Student: Which surface of the target, dihydrofolate reductase from Geothermobacter, does this 63-residue minibinder cover?

The target sequence is MAKSMSANKKSVVGQSAKPAANNRNLTLTLVAAMTDNGVIGRRGEMPWWLPAELQLFRQLTMGGILIMGRKTFTSLPAPLPGRINLVVSRHLQTAPGRTVCSSLQTALQLAATLPRPVFIVGGAQLYRQALPRCEKMVLSWVEGQPQGDTFFPAIEWSEWEIEREERYSGFRRCFYCRI

The starting binder is MINYLVNYYKYLLEPYFKGKVDIDEGFKELFEKNDFLTKEEIESFKENKDKLKKFYKKYLKKL

Modelled complex:
Amino acid sequence: MAKSMSANKKSVVGQSAKPAANNRNLTLTLVAAMTDNGVIGRRGEMPWWLPAELQLFRQLTMGGILIMGRKTFTSLPAPLPGRINLVVSRHLQTAPGRTVCSSLQTALQLAATLPRPVFIVGGAQLYRQALPRCEKMVLSWVEGQPQGDTFFPAIEWSEWEIEREERYSGFRRCFYCRI
Amino acid sequence: MINYLVNYYKYLLEPYFKGKVDIDEGFKELFEKNDFLTKEEIESFKENKDKLKKFYKKYLKKL
Repeated sequence: MAKSMSANKKSVVGQSAKPAANNRNLTLTLVAAMTDNGVIGRRGEMPWWLPAELQLFRQLTMGGILIMGRKTFTSLPAPLPGRINLVVSRHLQTAPGRTVCSSLQTALQLAATLPRPVFIVGGAQLYRQALPRCEKMVLSWVEGQPQGDTFFPAIEWSEWEIEREERYSGFRRCFYCRI
Repeated sequence: MINYLVNYYKYLLEPYFKGKVDIDEGFKELFEKNDFLTKEEIESFKENKDKLKKFYKKYLKKL
């Protein structure tokens, strides 16, 4: 039964409204870009350059809460403006532009107190920890099969239903909700 | 995944620094040309100029 491949290839199930069970308190959405074989990086870089995908990321996340790992945050030239930056770290201290939580659980507890959409934005370890907790995913499926050494965690596709697909030059952007 | 958000910032900043010989020319364009970036984004970069210089040297100078 090849259901996982069907989940990556446009589902015939139309967009459906999500039940209020993940209501106004917290709906956790994972955001990532990867190849069909799950590559998310090679030697600390992404083996593609798709500016349109990055513009869509900005549009999706503006006004929201971003949960990210320490290494991800410290590699940035600035906190992402217009969004609440929640950083999972046992070592950093909260400062202007960032709120630091000692664990993913603590970050989710804090995010649940705020009336803003919540996004998991990486890195790989955080994706792995957070995926079981996510109710939604927004995945960009990058065309091609470049070699990579960093992979997205395995997805149990029987747990996911496609809500919407958007097609762009060089990638498809798929919106999923947990069944 | 460090690289996704690093690429996001490369995307935001590339138009201002690609082809520049002097980093200060890039800063001038970034802070004075804001048709793409919001005022909040520009102010954030101004407040983090030292980190932006380090980011430029590591990721943008090679463009």

Tutor: It covers a largely hydrophobic cleft and its rim. The binder's first helix lies against target M46, W49, L54, F57 and L80, while its third helix meets the target loop from P77 to P81. The structures and binding changes we discuss are all computed predictions, with nothing measured at the bench. Each variant is compared with the template, meaning the best design so far.

Student: Binder N7, in the first helix, rests against target M46 and W49. What does N7Q do?

Tutor: Predicted binding is essentially unchanged, so the template stays. The longer amide keeps both contacts, reaches target L54 and hydrogen bonds to the backbone of target W48, but these additions bring no clear advantage here.

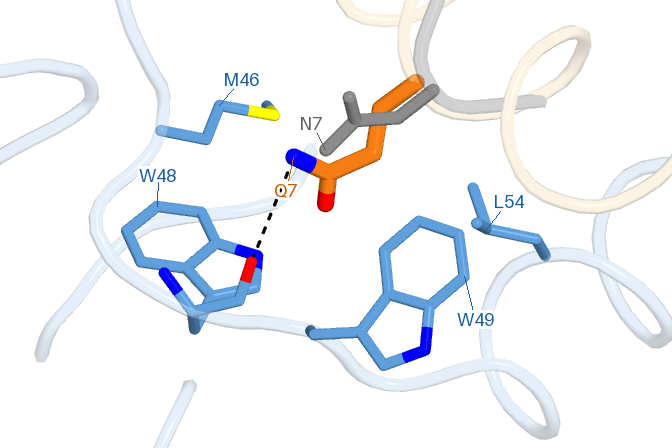
N7Q, with the old side chain in gray, the new one in orange, and target M46, W48, W49 and L54 in blue. The close-ups each come from a single predicted structure, whose polar contacts are dashed; the text goes by what most predictions agree on, which may be fewer bonds.

Student: In the third helix, binder E41 forms a salt bridge with target R58 and touches P81. What about E41K?

Tutor: It scores far below the template, and the binder can no longer be placed reliably. Reversing the charge probably turns attraction to the target's arginine into repulsion.

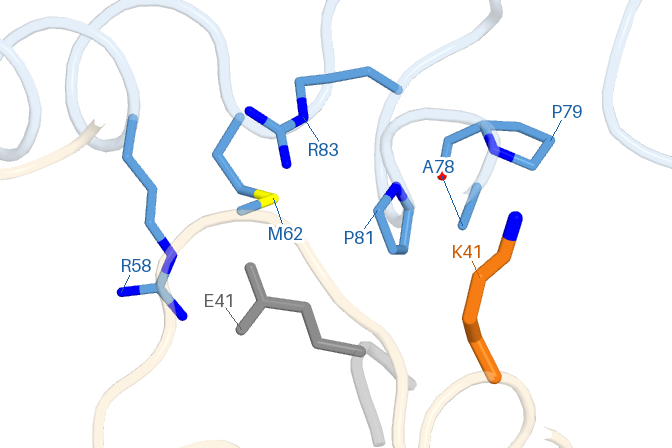
E41K laid onto the template's pose, near target R58, P81 and R83.

Student: Back at binder N7, beside target M46 and W49, how does the shorter N7S fare?

Tutor: It scores about level with the template and is not kept. Serine retains target M46 and trades W49 for L54, suggesting that this position tolerates polar side chains of different lengths.

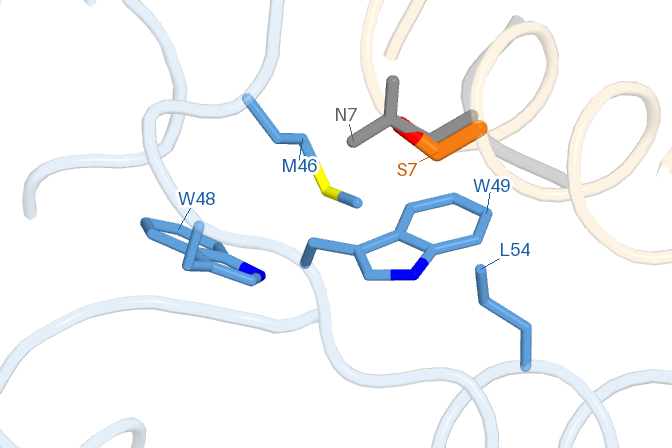
N7S beside target M46, W48, W49 and L54.

Student: Binder Y8 sits among target L54, F57, R58 and L80 and hydrogen bonds to R83. What happens with Y8E?

Tutor: The variant is predicted to bind worse, with no dependable placement on the target. Glutamate might seem to suit the nearby arginines, but it likely cannot replace the ring's packing against the hydrophobic residues.

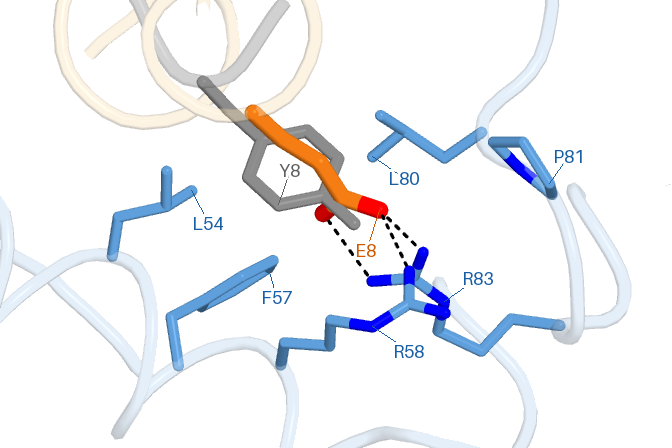
Y8E among target L54, F57, R58, L80 and R83.

Student: Binder L12, in the first helix, only grazes target R58. Does L12V matter?

Tutor: Predicted binding is sharply reduced, and the binding mode becomes uncertain. So faint a contact doesn't explain that. Valine is branched near the backbone and less suited to helices, so it may disturb the binder's own fold.

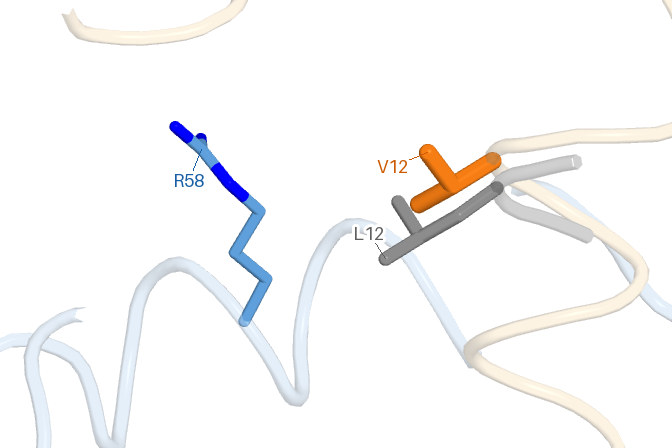
L12V next to target R58.

Student: Y8F keeps the ring that lies against target L54 and F57 and removes the hydroxyl that bonds to R83. How does it compare?

Tutor: It underperforms by a wide margin in silico, and no trustworthy pose emerges. Since only the hydroxyl differs, its hydrogen bond probably matters a great deal. Together with Y8E, this suggests the site needs both the ring and its polar tip.

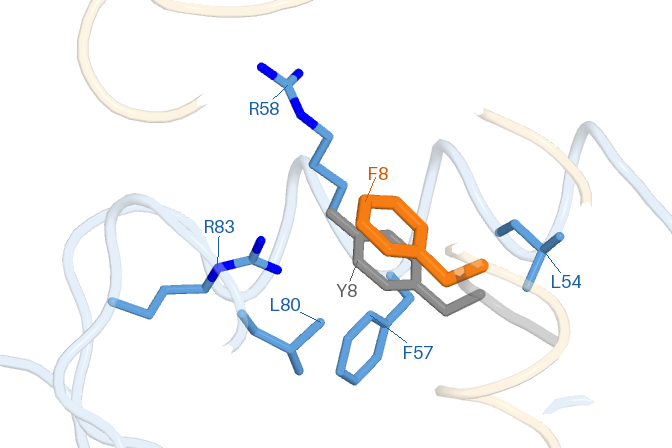
Y8F among target L54, F57, R58, L80 and R83.

Student: Farther along that helix, binder E14 just brushes target W49. What does E14L give?

Tutor: There is no appreciable change in predicted binding, so E14 stays. Leucine settles against target W49, and binder L52 picks up target P77, but the added hydrophobic contact apparently counts for little.

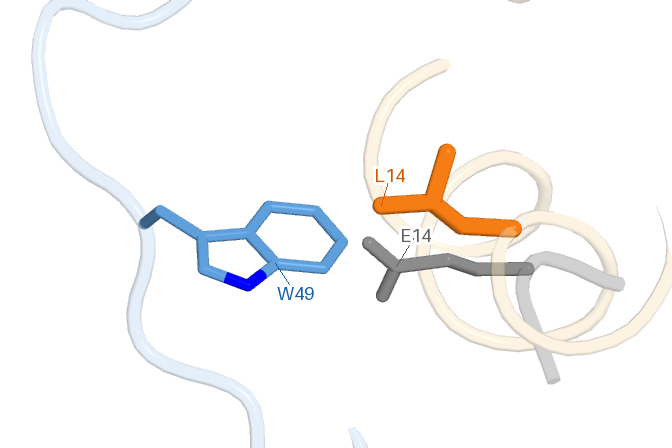
E14L beside target W49.

Student: Binder K51, in the third helix, leans on target P77. And K51I?

Tutor: It roughly ties with the template and is set aside. Isoleucine still meets target P77, presumably much as lysine's carbon chain does. Elsewhere the contacts reshuffle, with binder Y9 replacing binder F45 against target A78.

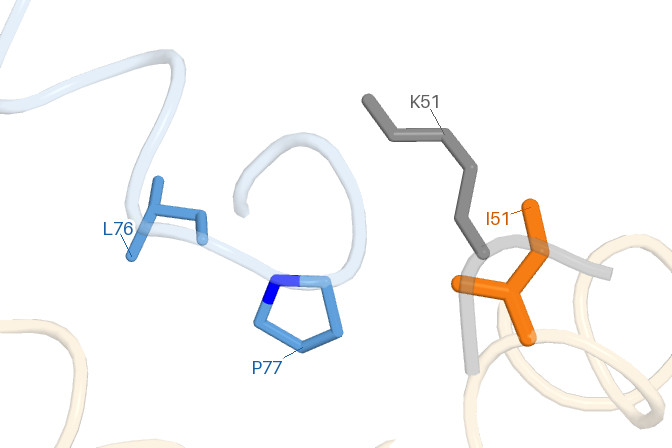
K51I near target L76 and P77.

Student: Binder K10, in the first helix, lies against target W49. What comes of K10L?

Tutor: This variant outperforms the template in silico and takes its place. Leucine keeps the contact, and a nonpolar side chain may suit the tryptophan ring better here. Changes elsewhere could contribute: binder Y8, F36 and L52 gain packing against target R83, R58 and P77, respectively, while binder Y11 leaves W49.

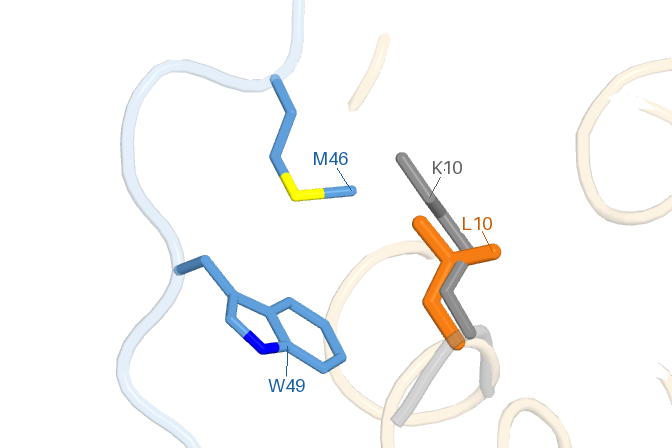
K10L with target M46 and W49.

Student: With K10L carried forward, what about F55I? Binder F55, in the third helix, touches target P77.

Tutor: It scores below the template. Isoleucine still reaches target P77, but binder M1 loses target T150, and binder I2 loses target E45 and M46. Although other contacts appear, the smaller side chain may alter how the helices sit and so loosen the binder's N-terminus.

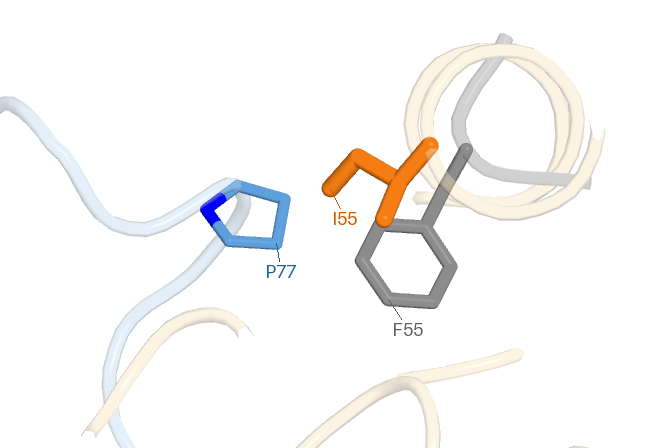
F55I at target P77, with the old binder laid onto the new pose.

Student: Binder Y9 nestles against target L76, P77 and L80 and hydrogen bonds to that loop's backbone. How does Y9R do?

Tutor: It is predicted to bind far worse, and its position on the target is unresolved. Arginine can donate hydrogen bonds, but its flexible, charged chain probably cannot fill the loop as a flat aromatic ring does.

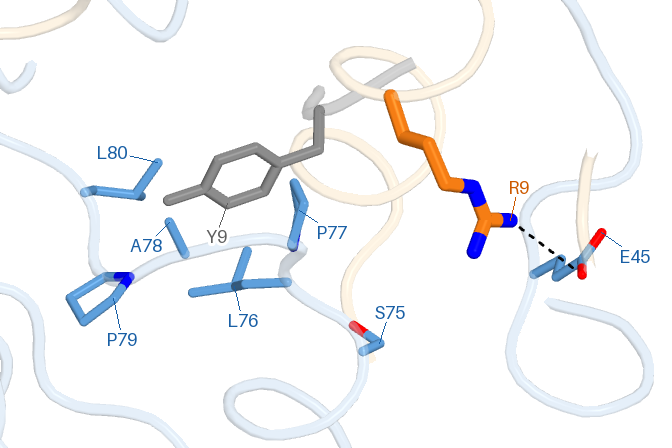
Y9R by target L76, P77, A78, P79 and L80.

Student: In this template, binder K51 touches target P77 and lies near the similarly charged target R98. What does K51M change?

Tutor: Predicted binding holds about steady, and lysine is retained. Methionine keeps the P77 contact and removes the charge. As isoleucine also makes little difference, any repulsion from target R98 seems minor.

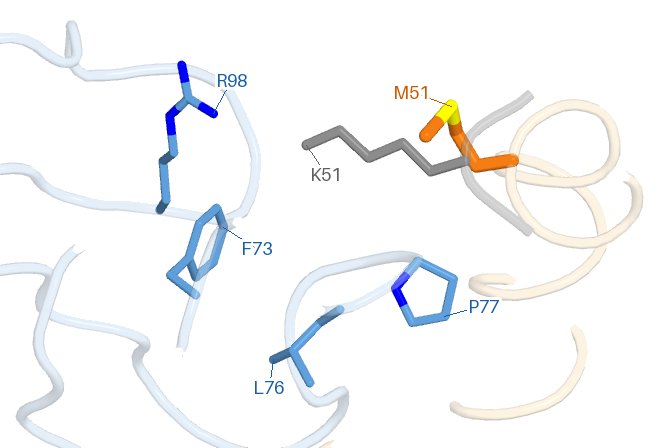
K51M near target F73, L76, P77 and R98.

Student: Early in the first helix, binder Y4 contacts target A33, L54 and F57 and hydrogen bonds to E53. What about Y4R?

Tutor: The two score about the same, so Y4 remains. Arginine lies along target V31, A32, A33 and F57 and forms a salt bridge with E53. That charge pairing plausibly compensates for the lost ring.

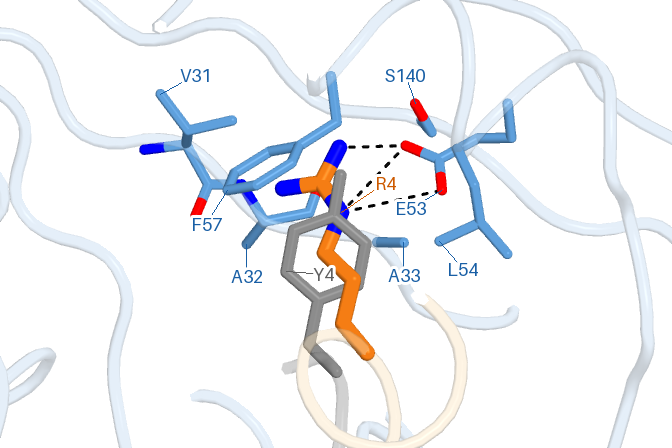
Y4R among target V31, A32, A33, E53 and F57.

Student: Binder Y11 covers target P51, L54 and Q55. What happens when Y11A trims it to a methyl group?

Tutor: Predicted binding is practically unchanged, and the template stands. Alanine touches only target P51, while binder Y4 and E14 gain contacts elsewhere. The ring at position 11 appears dispensable despite the surface it covers.

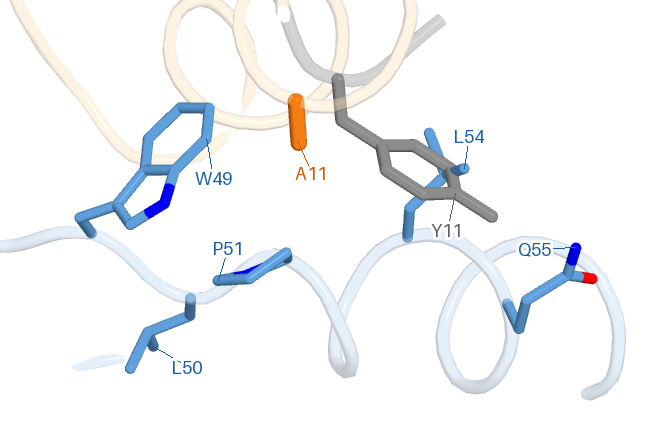
Y11A near target W49, P51, L54 and Q55.

Student: Binder L13, also in the first helix, has no consistent contact with the target. How does L13F fare?

Tutor: It underperforms in silico. Phenylalanine makes no lasting target contact either, but among several shifts, binder Y4 loses target F57 and binder L5 loses target M68. The bulkier ring may disturb the binder's internal packing and change how the helix sits in the cleft.

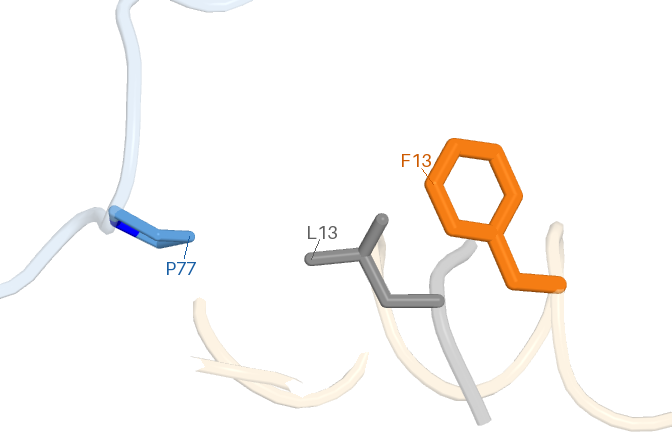
L13F shown with target P77.

Student: Binder N7 now touches just target W49. What does N7Q do on the template carrying K10L?

Tutor: Here predicted binding is improved, and N7Q+K10L becomes the template. Glutamine meets target M46, P47 and L54 and hydrogen bonds to W48, while binder M1 gains target R42. The same mutation is neutral alongside binder K10, so its longer reach seems to pay off only with leucine at position 10, one helical turn away.

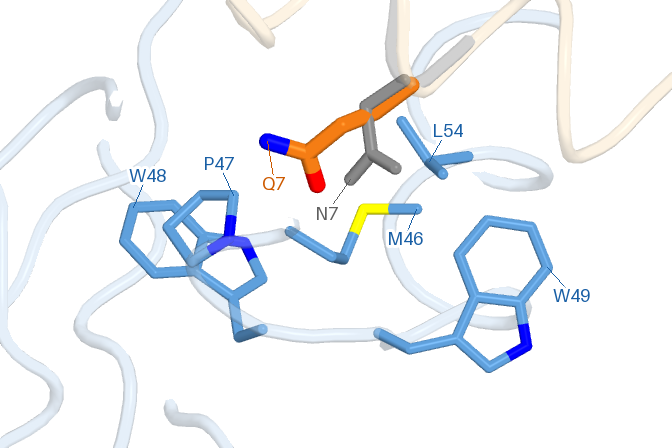
N7Q among target M46, P47, W48, W49 and L54.

Student: And Y8E on this template, where binder Y8 contacts target L54, F57, R58 and L80 and still hydrogen bonds to R83?

Tutor: It scores far below the template. Glutamate does form a salt bridge with target R83, but it loses L54, the binder shifts, and binder M1 and I2 give up their contacts with target R42. A favorable charge pair apparently cannot substitute for tyrosine's fit.

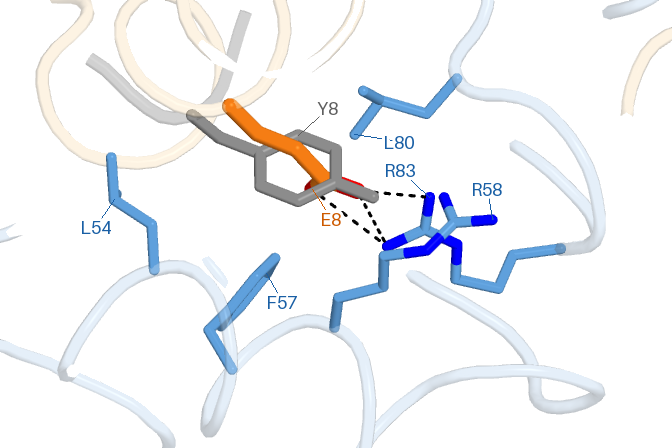
Y8E with target L54, F57, R58, L80 and R83.

Student: Binder E14 rests against target W49 in the current template. What does E14N do?

Tutor: It is predicted to bind better, so the mutation is carried forward. Asparagine hardly touches target W49, but binder Y8 gains a hydrogen bond to target R58, and binder K62 reaches target G44. The local contact doesn't explain the gain, which may be indirect. E14L also removes the charge and is neutral on the starting design, so charge alone is a doubtful explanation.

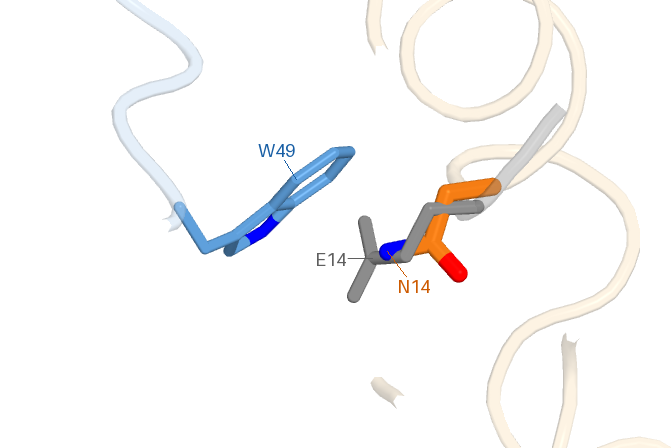
E14N beside target W49.

Student: Which design comes out best overall?

Tutor: The one carrying N7Q+K10L+E14N, which scores far above the start and has a confidently predicted interface.

Its sequence is MINYLVQYYLYLLNPYFKGKVDIDEGFKELFEKNDFLTKEEIESFKENKDKLKKFYKKYLKKL

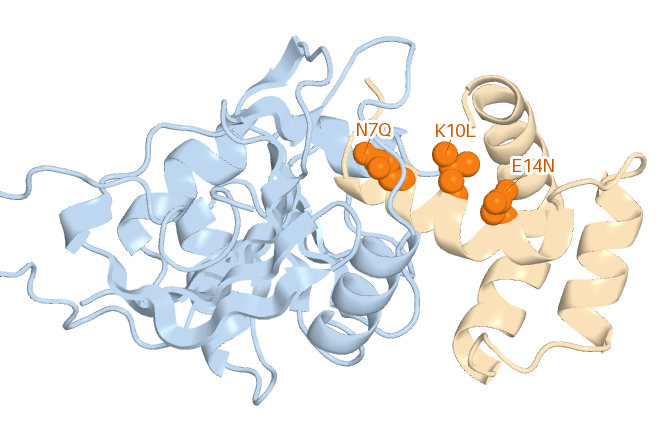
The whole final complex, with the target in pale blue, the binder in pale orange and the side chains from N7Q+K10L+E14N as orange spheres.

Student: So what does this target want from a binder?

Tutor: The predictions favor a helix that fills the cleft with hydrophobic side chains and well-placed hydrogen bonds. Binder Y8 offers a ring to target L54, F57 and L80 and a hydroxyl to R58 and R83. Binder Y9 fits the target loop around P77, and the acidic binder E41 pairs with target R58 and R83. Binder L5 also sits in the cleft, though no variant tests it.

Around target M46 and W49, the predictions prefer leucine at binder position 10, glutamine at 7 once that leucine is present, and asparagine at 14 alongside both. There is more freedom at binder position 4, where tyrosine or arginine can engage target E53, at 11, where alanine suffices, and at 51, where lysine, isoleucine and methionine all cover target P77.

They disfavor replacing binder Y8 with glutamate or even phenylalanine, putting a positive charge at 9 or 41, and shrinking binder F55 to isoleucine. They also favor keeping binder L12 and L13, which have little or no contact with the target but probably support the helix that carries the interface.